# Nanobody variants against a Bacillota glyoxalase

The target is a glyoxalase from Bacillota, and the sequence used here may be a single domain of the protein.

Target sequence: MYDKLTIKAFLDNQLKLFPEKVAEDEQEAAEFLEDVCATVCKNKKEVMEYLEDAMDISGMSEEEILSSEEVFAIGDGRYLIVEG

Starting nanobody (VHH) sequence: EVQLVESGGGVVQPGGSLRLSCAASGFTVPSAPMYWYRQAAGIERELIASIGRKGPAHYVKSVKGRFTISRDNSENTMYLQMNSLRAEDTGLYYCATALKYMGSPPREWHWGQGTLVTVSS

Co-folded model of the target and the binder:
Amino acid sequence: MYDKLTIKAFLDNQLKLFPEKVAEDEQEAAEFLEDVCATVCKNKKEVMEYLEDAMDISGMSEEEILSSEEVFAIGDGRYLIVEG
Amino acid sequence: EVQLVESGGGVVQPGGSLRLSCAASGFTVPSAPMYWYRQAAGIERELIASIGRKGPAHYVKSVKGRFTISRDNSENTMYLQMNSLRAEDTGLYYCATALKYMGSPPREWHWGQGTLVTVSS
Repeated sequence: MYDKLTIKAFLDNQLKLFPEKVAEDEQEAAEFLEDVCATVCKNKKEVMEYLEDAMDISGMSEEEILSSEEVFAIGDGRYLIVEG
Repeated sequence: EVQLVESGGGVVQPGGSLRLSCAASGFTVPSAPMYWYRQAAGIERELIASIGRKGPAHYVKSVKGRFTISRDNSENTMYLQMNSLRAEDTGLYYCATALKYMGSPPREWHWGQGTLVTVSS
């Protein structure tokens, strides 16, 4: 279950990850995020720990990782990670 | 070289079934997210199903419950089982993947040529 800020972060920025919209409204965005098991991280440290465990990110700086297509800033210090 | 080759398209009556295949080369299917897109005449291509590296699948509402995405890692192939086909399912079906290359943060999208599905009586 994702809160409204998280859902909006993906809905408004999804074209960062996909060439066309995959969700047109908050309901579709929430369904997409649940289907793909997207992860909310409470801070940058959790993002780094999650991505090191979840994917091979060797050779990337922290700034490059946090700027990657799969990482969405929620706007309140949290981050949403969507494996596309 | 990364290649995706779709097959299994054809003409089918409403209510019928088809199974599409996407044979992959140049990468291993379990190491990348994979997608099915559909393009009807005069409409922008749309995502209809996805399967993640860990196995979770997403479907758009218009196909949920009717289509099933899967993969066979031993054959390096992704499938789309399409049941209860409708006229509005007619279109060109593409498989796709988005790969990260070492030291390259933006994902690179790779597309097949497409396989045509026609649903008509």

The site spans helices and loops of the target. It combines hydrophobic residues, including Leu17, Phe18, Pro19, Phe32 and Val36, with acidic ones such as Asp35, Glu69, Glu70 and Glu83, and it reaches the end of the chain at Gly84.

All structures and outcomes here are computed, and none has been measured experimentally. Each variant is compared with the baseline, meaning the best design up to that point.

## 1. Trp109 to Phe

The binder's Trp109, in CDR3, rests against target Phe18 and Pro19. With Phe in its place, the modelled interface deteriorates sharply, and the starting design remains the baseline. The variant cannot be placed reliably on the target, so its contacts are unknown. The smaller ring may cover too little of this hydrophobic patch.

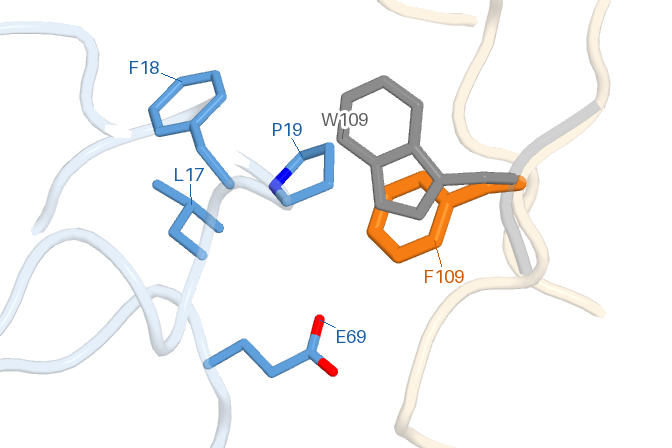
Trp109 to Phe, overlaid on the baseline's pose, with the old side chain gray, the new one orange and target Leu17, Phe18, Pro19 and Glu69 blue. Here and below, any dashes link polar atoms that lie close in one sampled model; the text goes by what most predictions agree on, which may be fewer bonds.

## 2. Lys100 to Arg

Lys100 in CDR3 forms a salt bridge with target Glu70, and Arg retains the positive charge. The modelled interface improves, and the edit is carried forward. Arg100 pairs with the same glutamate, so the contacts alone do not explain the gain. Its broad guanidinium group may meet the carboxylate with better geometry.

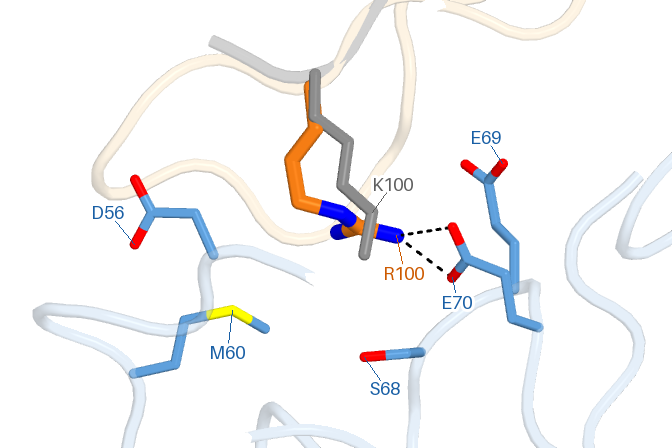
Lys100 to Arg, with target Asp56, Met60, Ser68, Glu69 and Glu70.

## 3. Arg100 to Tyr and Arg107 to Ile

This variant replaces both CDR3 arginines. Arg100 pairs with target Glu70, while Arg107 hydrogen-bonds to the backbone of target Leu17 and holds Glu69 through packing, a salt bridge and a backbone hydrogen bond.

The modelled interface deteriorates greatly, and neither edit is kept. No dependable binding arrangement emerges. Removing positive charges beside adjacent glutamates is a plausible cause, though the loss cannot be divided between the edits.

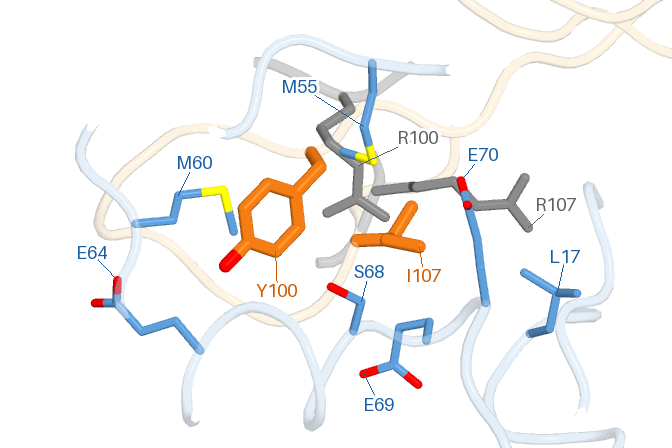
Arg100 to Tyr and Arg107 to Ile, with target residues including Leu17, Met55, Glu69 and Glu70.

## 4. Gly52 to His

Gly52 in CDR2 only grazes target Gly84. Putting His here leaves the modelled interface essentially unchanged, so the baseline keeps Gly. His52 lies against target Val36 and Gly84 and hydrogen-bonds to the Gly84 backbone. Elsewhere, binder Pro56 shifts from target Val36 to Asp35, binder Lys64 loses its salt bridge to Asp35, and binder Pro105 leaves target Glu64. The gains and losses may cancel.

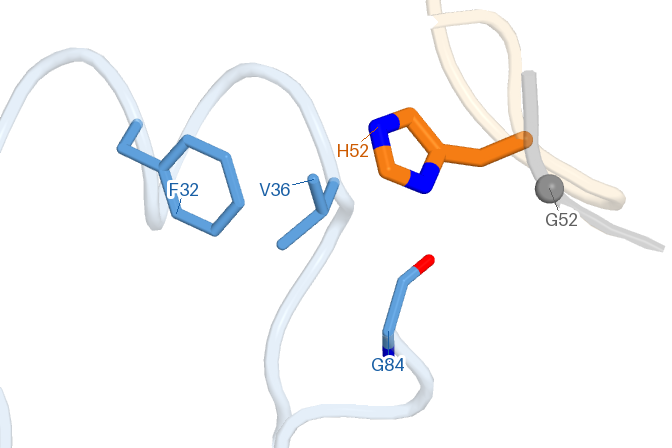
Gly52 to His, with target Phe32, Val36 and Gly84.

## 5. Ala57 to Ile

Ala57 in CDR2 makes only marginal contact with target Asp35. With the larger, branched Ile, the modelled interface improves greatly, and this variant becomes the baseline.

Ile57 itself touches the target no more than Ala did. Binder Tyr35 gains packing and a hydrogen bond with target Glu83, and binder Pro56 reaches target Cys37, while binder Lys64 and Pro105 lose their contacts. Ile may stiffen or reposition CDR2, but its direct contacts do not explain the result.

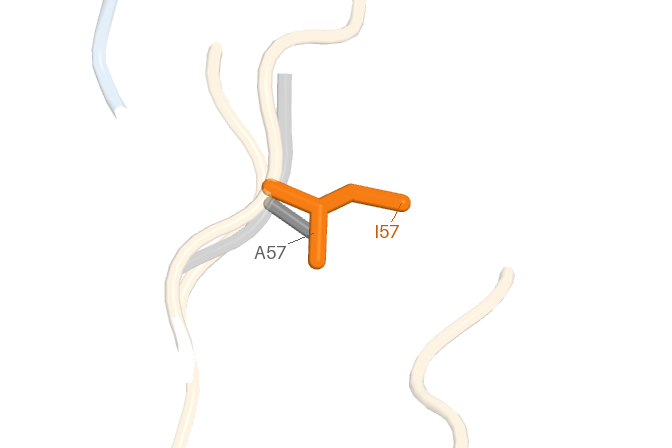
Ala57 to Ile, with no target residue near enough to be drawn.

## 6. Arg107 to Tyr

The binder's Arg107 now forms salt bridges with target Glu69 and Glu83, and it packs against and hydrogen-bonds to both Leu17 and Glu69. Tyr makes the modelled interface deteriorate severely, and Arg stays. The ring preserves the packing and the backbone hydrogen bond to Glu69, but the salt bridges and the bond to the Leu17 backbone disappear. This suggests that bulk cannot replace arginine's charge and hydrogen-bond donors here.

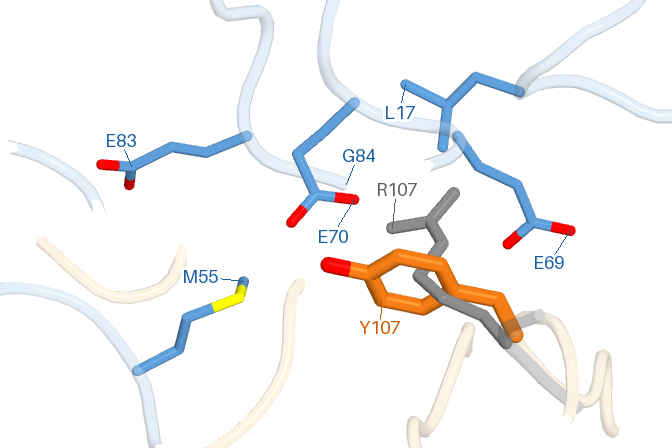
Arg107 to Tyr, with target Leu17, Met55, Glu69, Glu70, Glu83 and Gly84.

## 7. Trp109 to Tyr

This edit swaps the binder's indole ring, which covers target Phe18 and Pro19, for a phenol. The modelled interface deteriorates by a wide margin, leaving the baseline as it is. Tyr109 still meets Pro19 and adds a hydrogen bond to the backbone of target Leu17, but it loses Phe18. Taken with the Phe variant, this suggests that the patch needs the full surface of tryptophan.

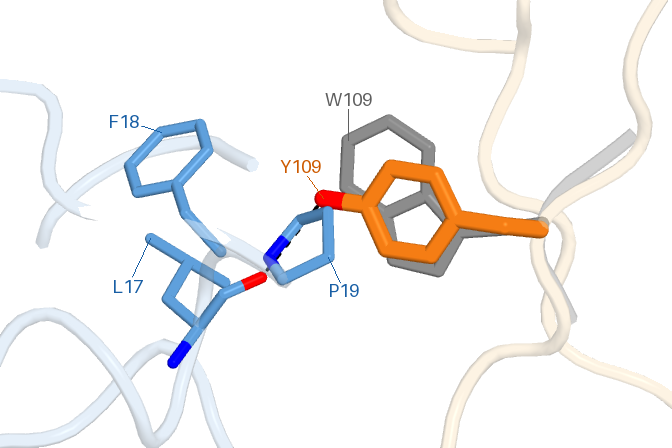
Trp109 to Tyr, with target Leu17, Phe18 and Pro19.

## 8. Arg100 to Gln

The binder's Arg100, salt-bridged to target Glu70, becomes polar but neutral. The modelled interface deteriorates, and the edit is dropped. Gln100 finds no lasting partner on the target. Since both Lys and Arg pair with Glu70, positive charge is probably what engages this position.

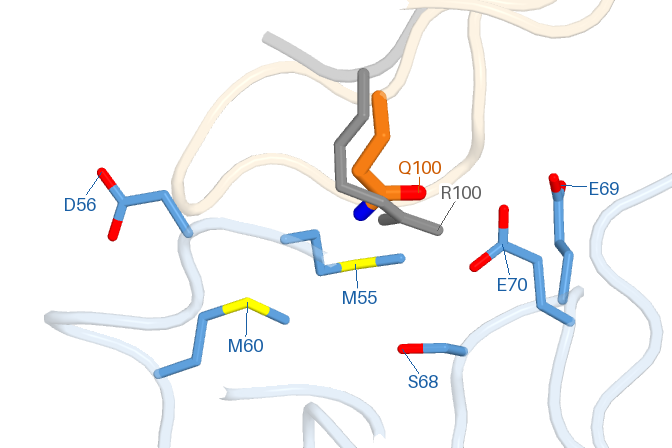
Arg100 to Gln, with target Met55, Asp56, Met60, Ser68, Glu69 and Glu70.

## 9. Arg53 to Trp

In the baseline, Arg53 of CDR2 hydrogen-bonds to the backbones of target Ala54 and Gly84. When Trp replaces it, the modelled interface deteriorates steeply, so Arg is retained. Trp53 merely brushes target Ala54 and Glu83. Binder Tyr35 and Arg107 both let go of Glu83, although binder Lys54 gains a salt bridge to it. The rigid, bulky ring may fit poorly beside the end of the target chain.

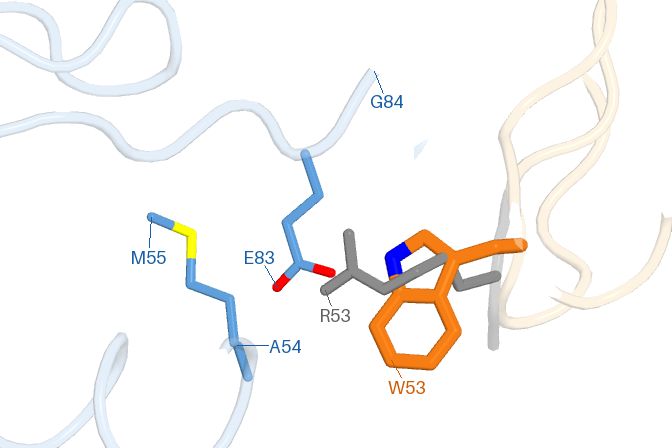
Arg53 to Trp, with target Ala54, Met55, Glu83 and Gly84.

## 10. His58 to Asn and Arg107 to His

His58 in CDR2 sits against target Phe32 and Asp35 and hydrogen-bonds to the latter. Arg107 in CDR3 links target Leu17, Glu69 and Glu83. With both replaced, the modelled interface deteriorates heavily, and the baseline stands.

The predicted placement is too uncertain to assign contacts. Asn lacks a ring to set against Phe32, and His is shorter than Arg and mostly uncharged, so either edit or both could be responsible.

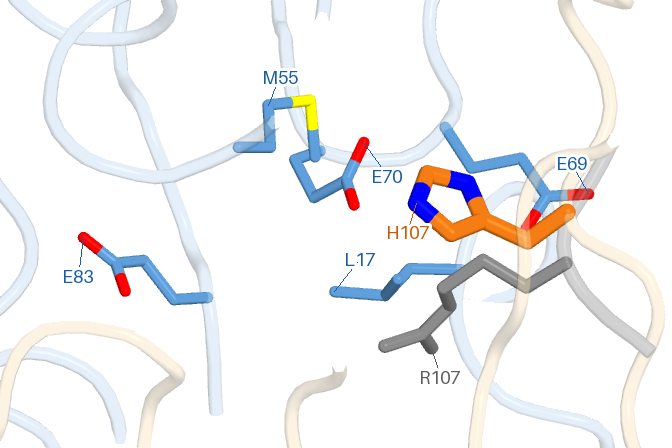
Arg107 to His, with target Leu17, Met55, Glu69, Glu70 and Glu83.

## 11. Met102 to Tyr

Met102 in CDR3 has no consistent contact with the target. The modelled interface is about the same with Tyr, and the edit is not adopted. Tyr102 just skims target Asp56, which suggests that this position is too peripheral for the swap to matter.

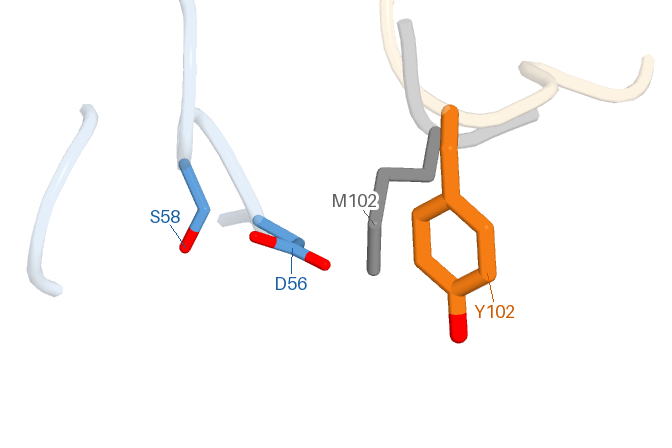
Met102 to Tyr, with target Asp56 and Ser58.

## 12. Arg53 to Gln

Gln replaces the binder arginine that hydrogen-bonds to the backbones of target Ala54 and Gly84. The modelled interface holds roughly level, and the baseline keeps Arg. Gln53 makes no stable target contact, and binder Lys54 pairs with target Glu83 as binder Tyr35 releases it.

Lys54 may compensate for the missing arginine. Because it forms the same salt bridge in the Trp53 variant, the large loss there may have more to do with bulk than with the charge at position 53.

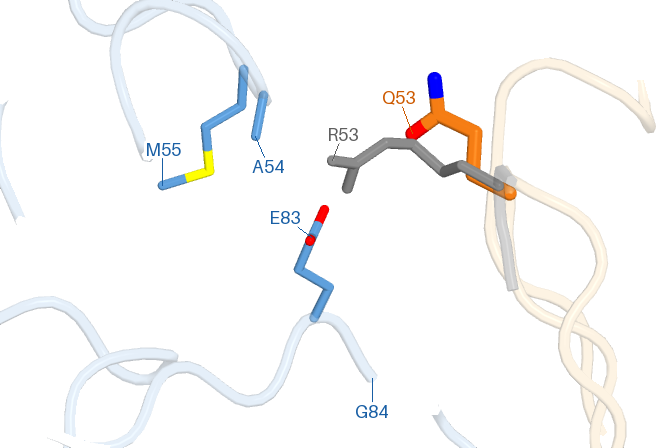
Arg53 to Gln, with target Ala54, Met55, Glu83 and Gly84.

## 13. Tyr35 to Arg

Tyr35 in CDR1 contacts target Phe18 and Glu83, with a hydrogen bond to the glutamate. With Arg, the modelled interface deteriorates, and the variant is set aside. Arg35 keeps the Phe18 contact and hydrogen-bonds to the backbone of target Gly84. However, binder Arg53 loses its own bond to Gly84, and binder Arg107 its salt bridge with Glu83. Another long, positive side chain may compete with those already there.

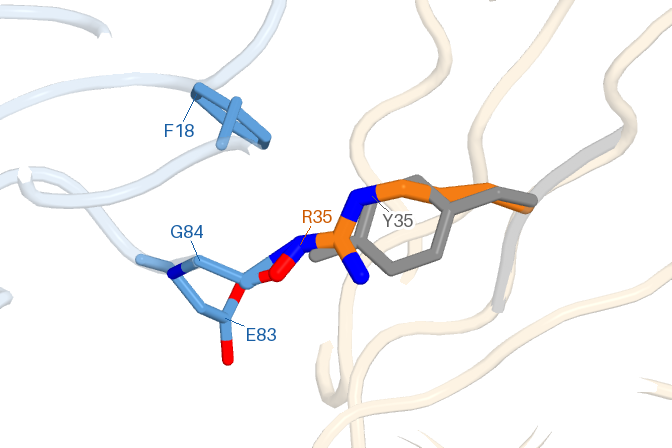
Tyr35 to Arg, with target Phe18, Glu83 and Gly84.

## 14. Pro56 to Arg

Pro56 in CDR2 nestles against target Val36 and Cys37. The modelled interface deteriorates on changing it to Arg, so Pro remains. Arg56 touches the same residues, but binder Tyr35 loses target Glu83, and binder Arg53 its bond to target Gly84. Proline probably helps shape the loop, and its compact ring may suit these nonpolar neighbours better than a charged chain.

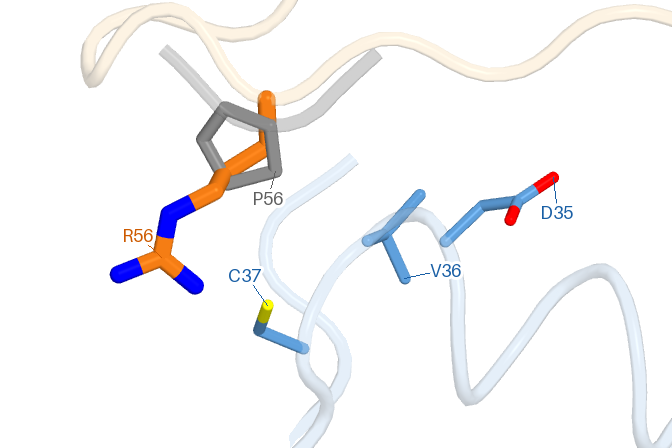
Pro56 to Arg, with target Asp35, Val36 and Cys37.

## 15. Pro106 to Gly

Pro106 in CDR3 lies at the edge of contact with target Glu69. Gly makes no appreciable difference to the modelled interface and is not carried forward. Its contact with Glu69 is similarly faint. Binder Pro105 gains a backbone-to-backbone hydrogen bond with Glu69 and binder Arg53 trades target Gly84 for a salt bridge with Glu83, while binder Tyr35 loses Glu83. The added flexibility may simply exchange contacts of similar value.

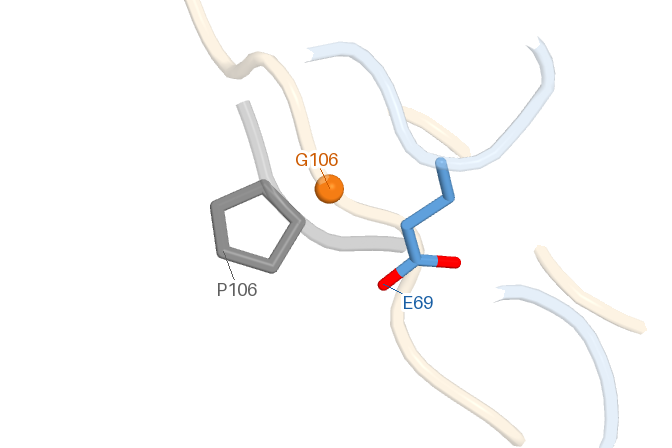
Pro106 to Gly, with target Glu69.

## 16. Tyr35 to Asn and Pro106 to Thr

The binder's Tyr35 lies against target Phe18 and Glu83 and hydrogen-bonds to Glu83, whereas its Pro106 scarcely reaches target Glu69. With the two edits together, the modelled interface improves, and both are kept.

Asn35 only grazes target Gly84, while Thr106 packs against Glu69. Binder Pro33 settles onto target Glu83 and Gly84, and binder Glu44 meets target Glu20. Binder Arg107 gives up its Glu69 packing and its Glu83 salt bridge. A smaller residue at 35 may let CDR1 sit closer, and Thr may add useful contact, but neither edit is tested alone.

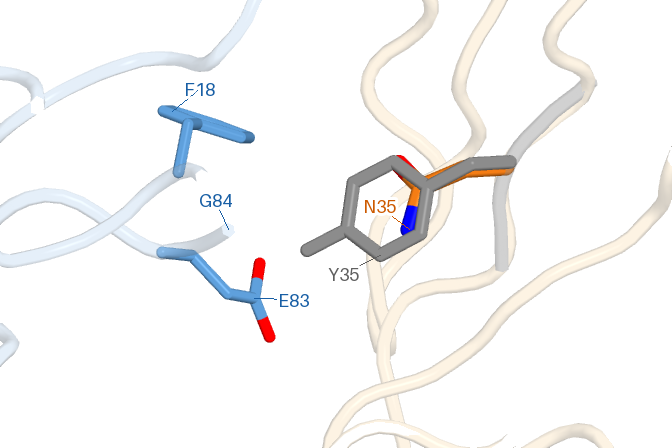
Tyr35 to Asn, with target Phe18, Glu83 and Gly84.

## The best design and what the target favors

The best design carries Tyr35 to Asn, Ala57 to Ile, Lys100 to Arg and Pro106 to Thr. Its modelled interface is greatly improved over the start and is predicted with confidence.

Final sequence: EVQLVESGGGVVQPGGSLRLSCAASGFTVPSAPMNWYRQAAGIERELIASIGRKGPIHYVKSVKGRFTISRDNSENTMYLQMNSLRAEDTGLYYCATALRYMGSPTREWHWGQGTLVTVSS

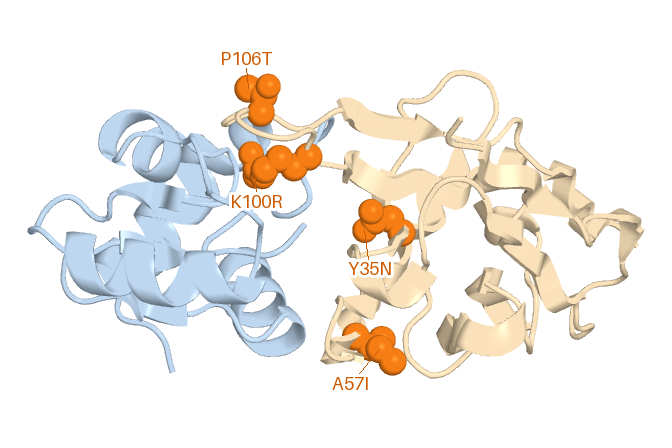
The whole final complex, with the target pale blue, the binder pale orange and side chains that differ from the start as orange spheres.

The predictions favor a CDR3 that combines a large aromatic surface with well-placed positive charge. Binder Trp109 covers target Phe18 and Pro19, Arg107 joins the target's Leu17 backbone to Glu69, and Arg100 pairs with target Glu70.

In CDR2, they favor Pro56 against target Val36 and Cys37, followed by Ile57, whose benefit appears indirect. Binder His58 retains its contacts with target Phe32 and Asp35, though its contribution is never isolated. The small polar binder residues Asn35 and Thr106 are favored as a pair, while His52, Gln53, Tyr102 and Gly106 are each tolerated without a gain.

The predictions argue against smaller rings at binder position 109, neutral replacements at 100 or 107, and a bulky ring at 53. They also disfavor Arg at 35 or 56, which suggests that even on this acidic target, positive charge helps mainly where it can pair with a carboxylate without displacing its neighbours.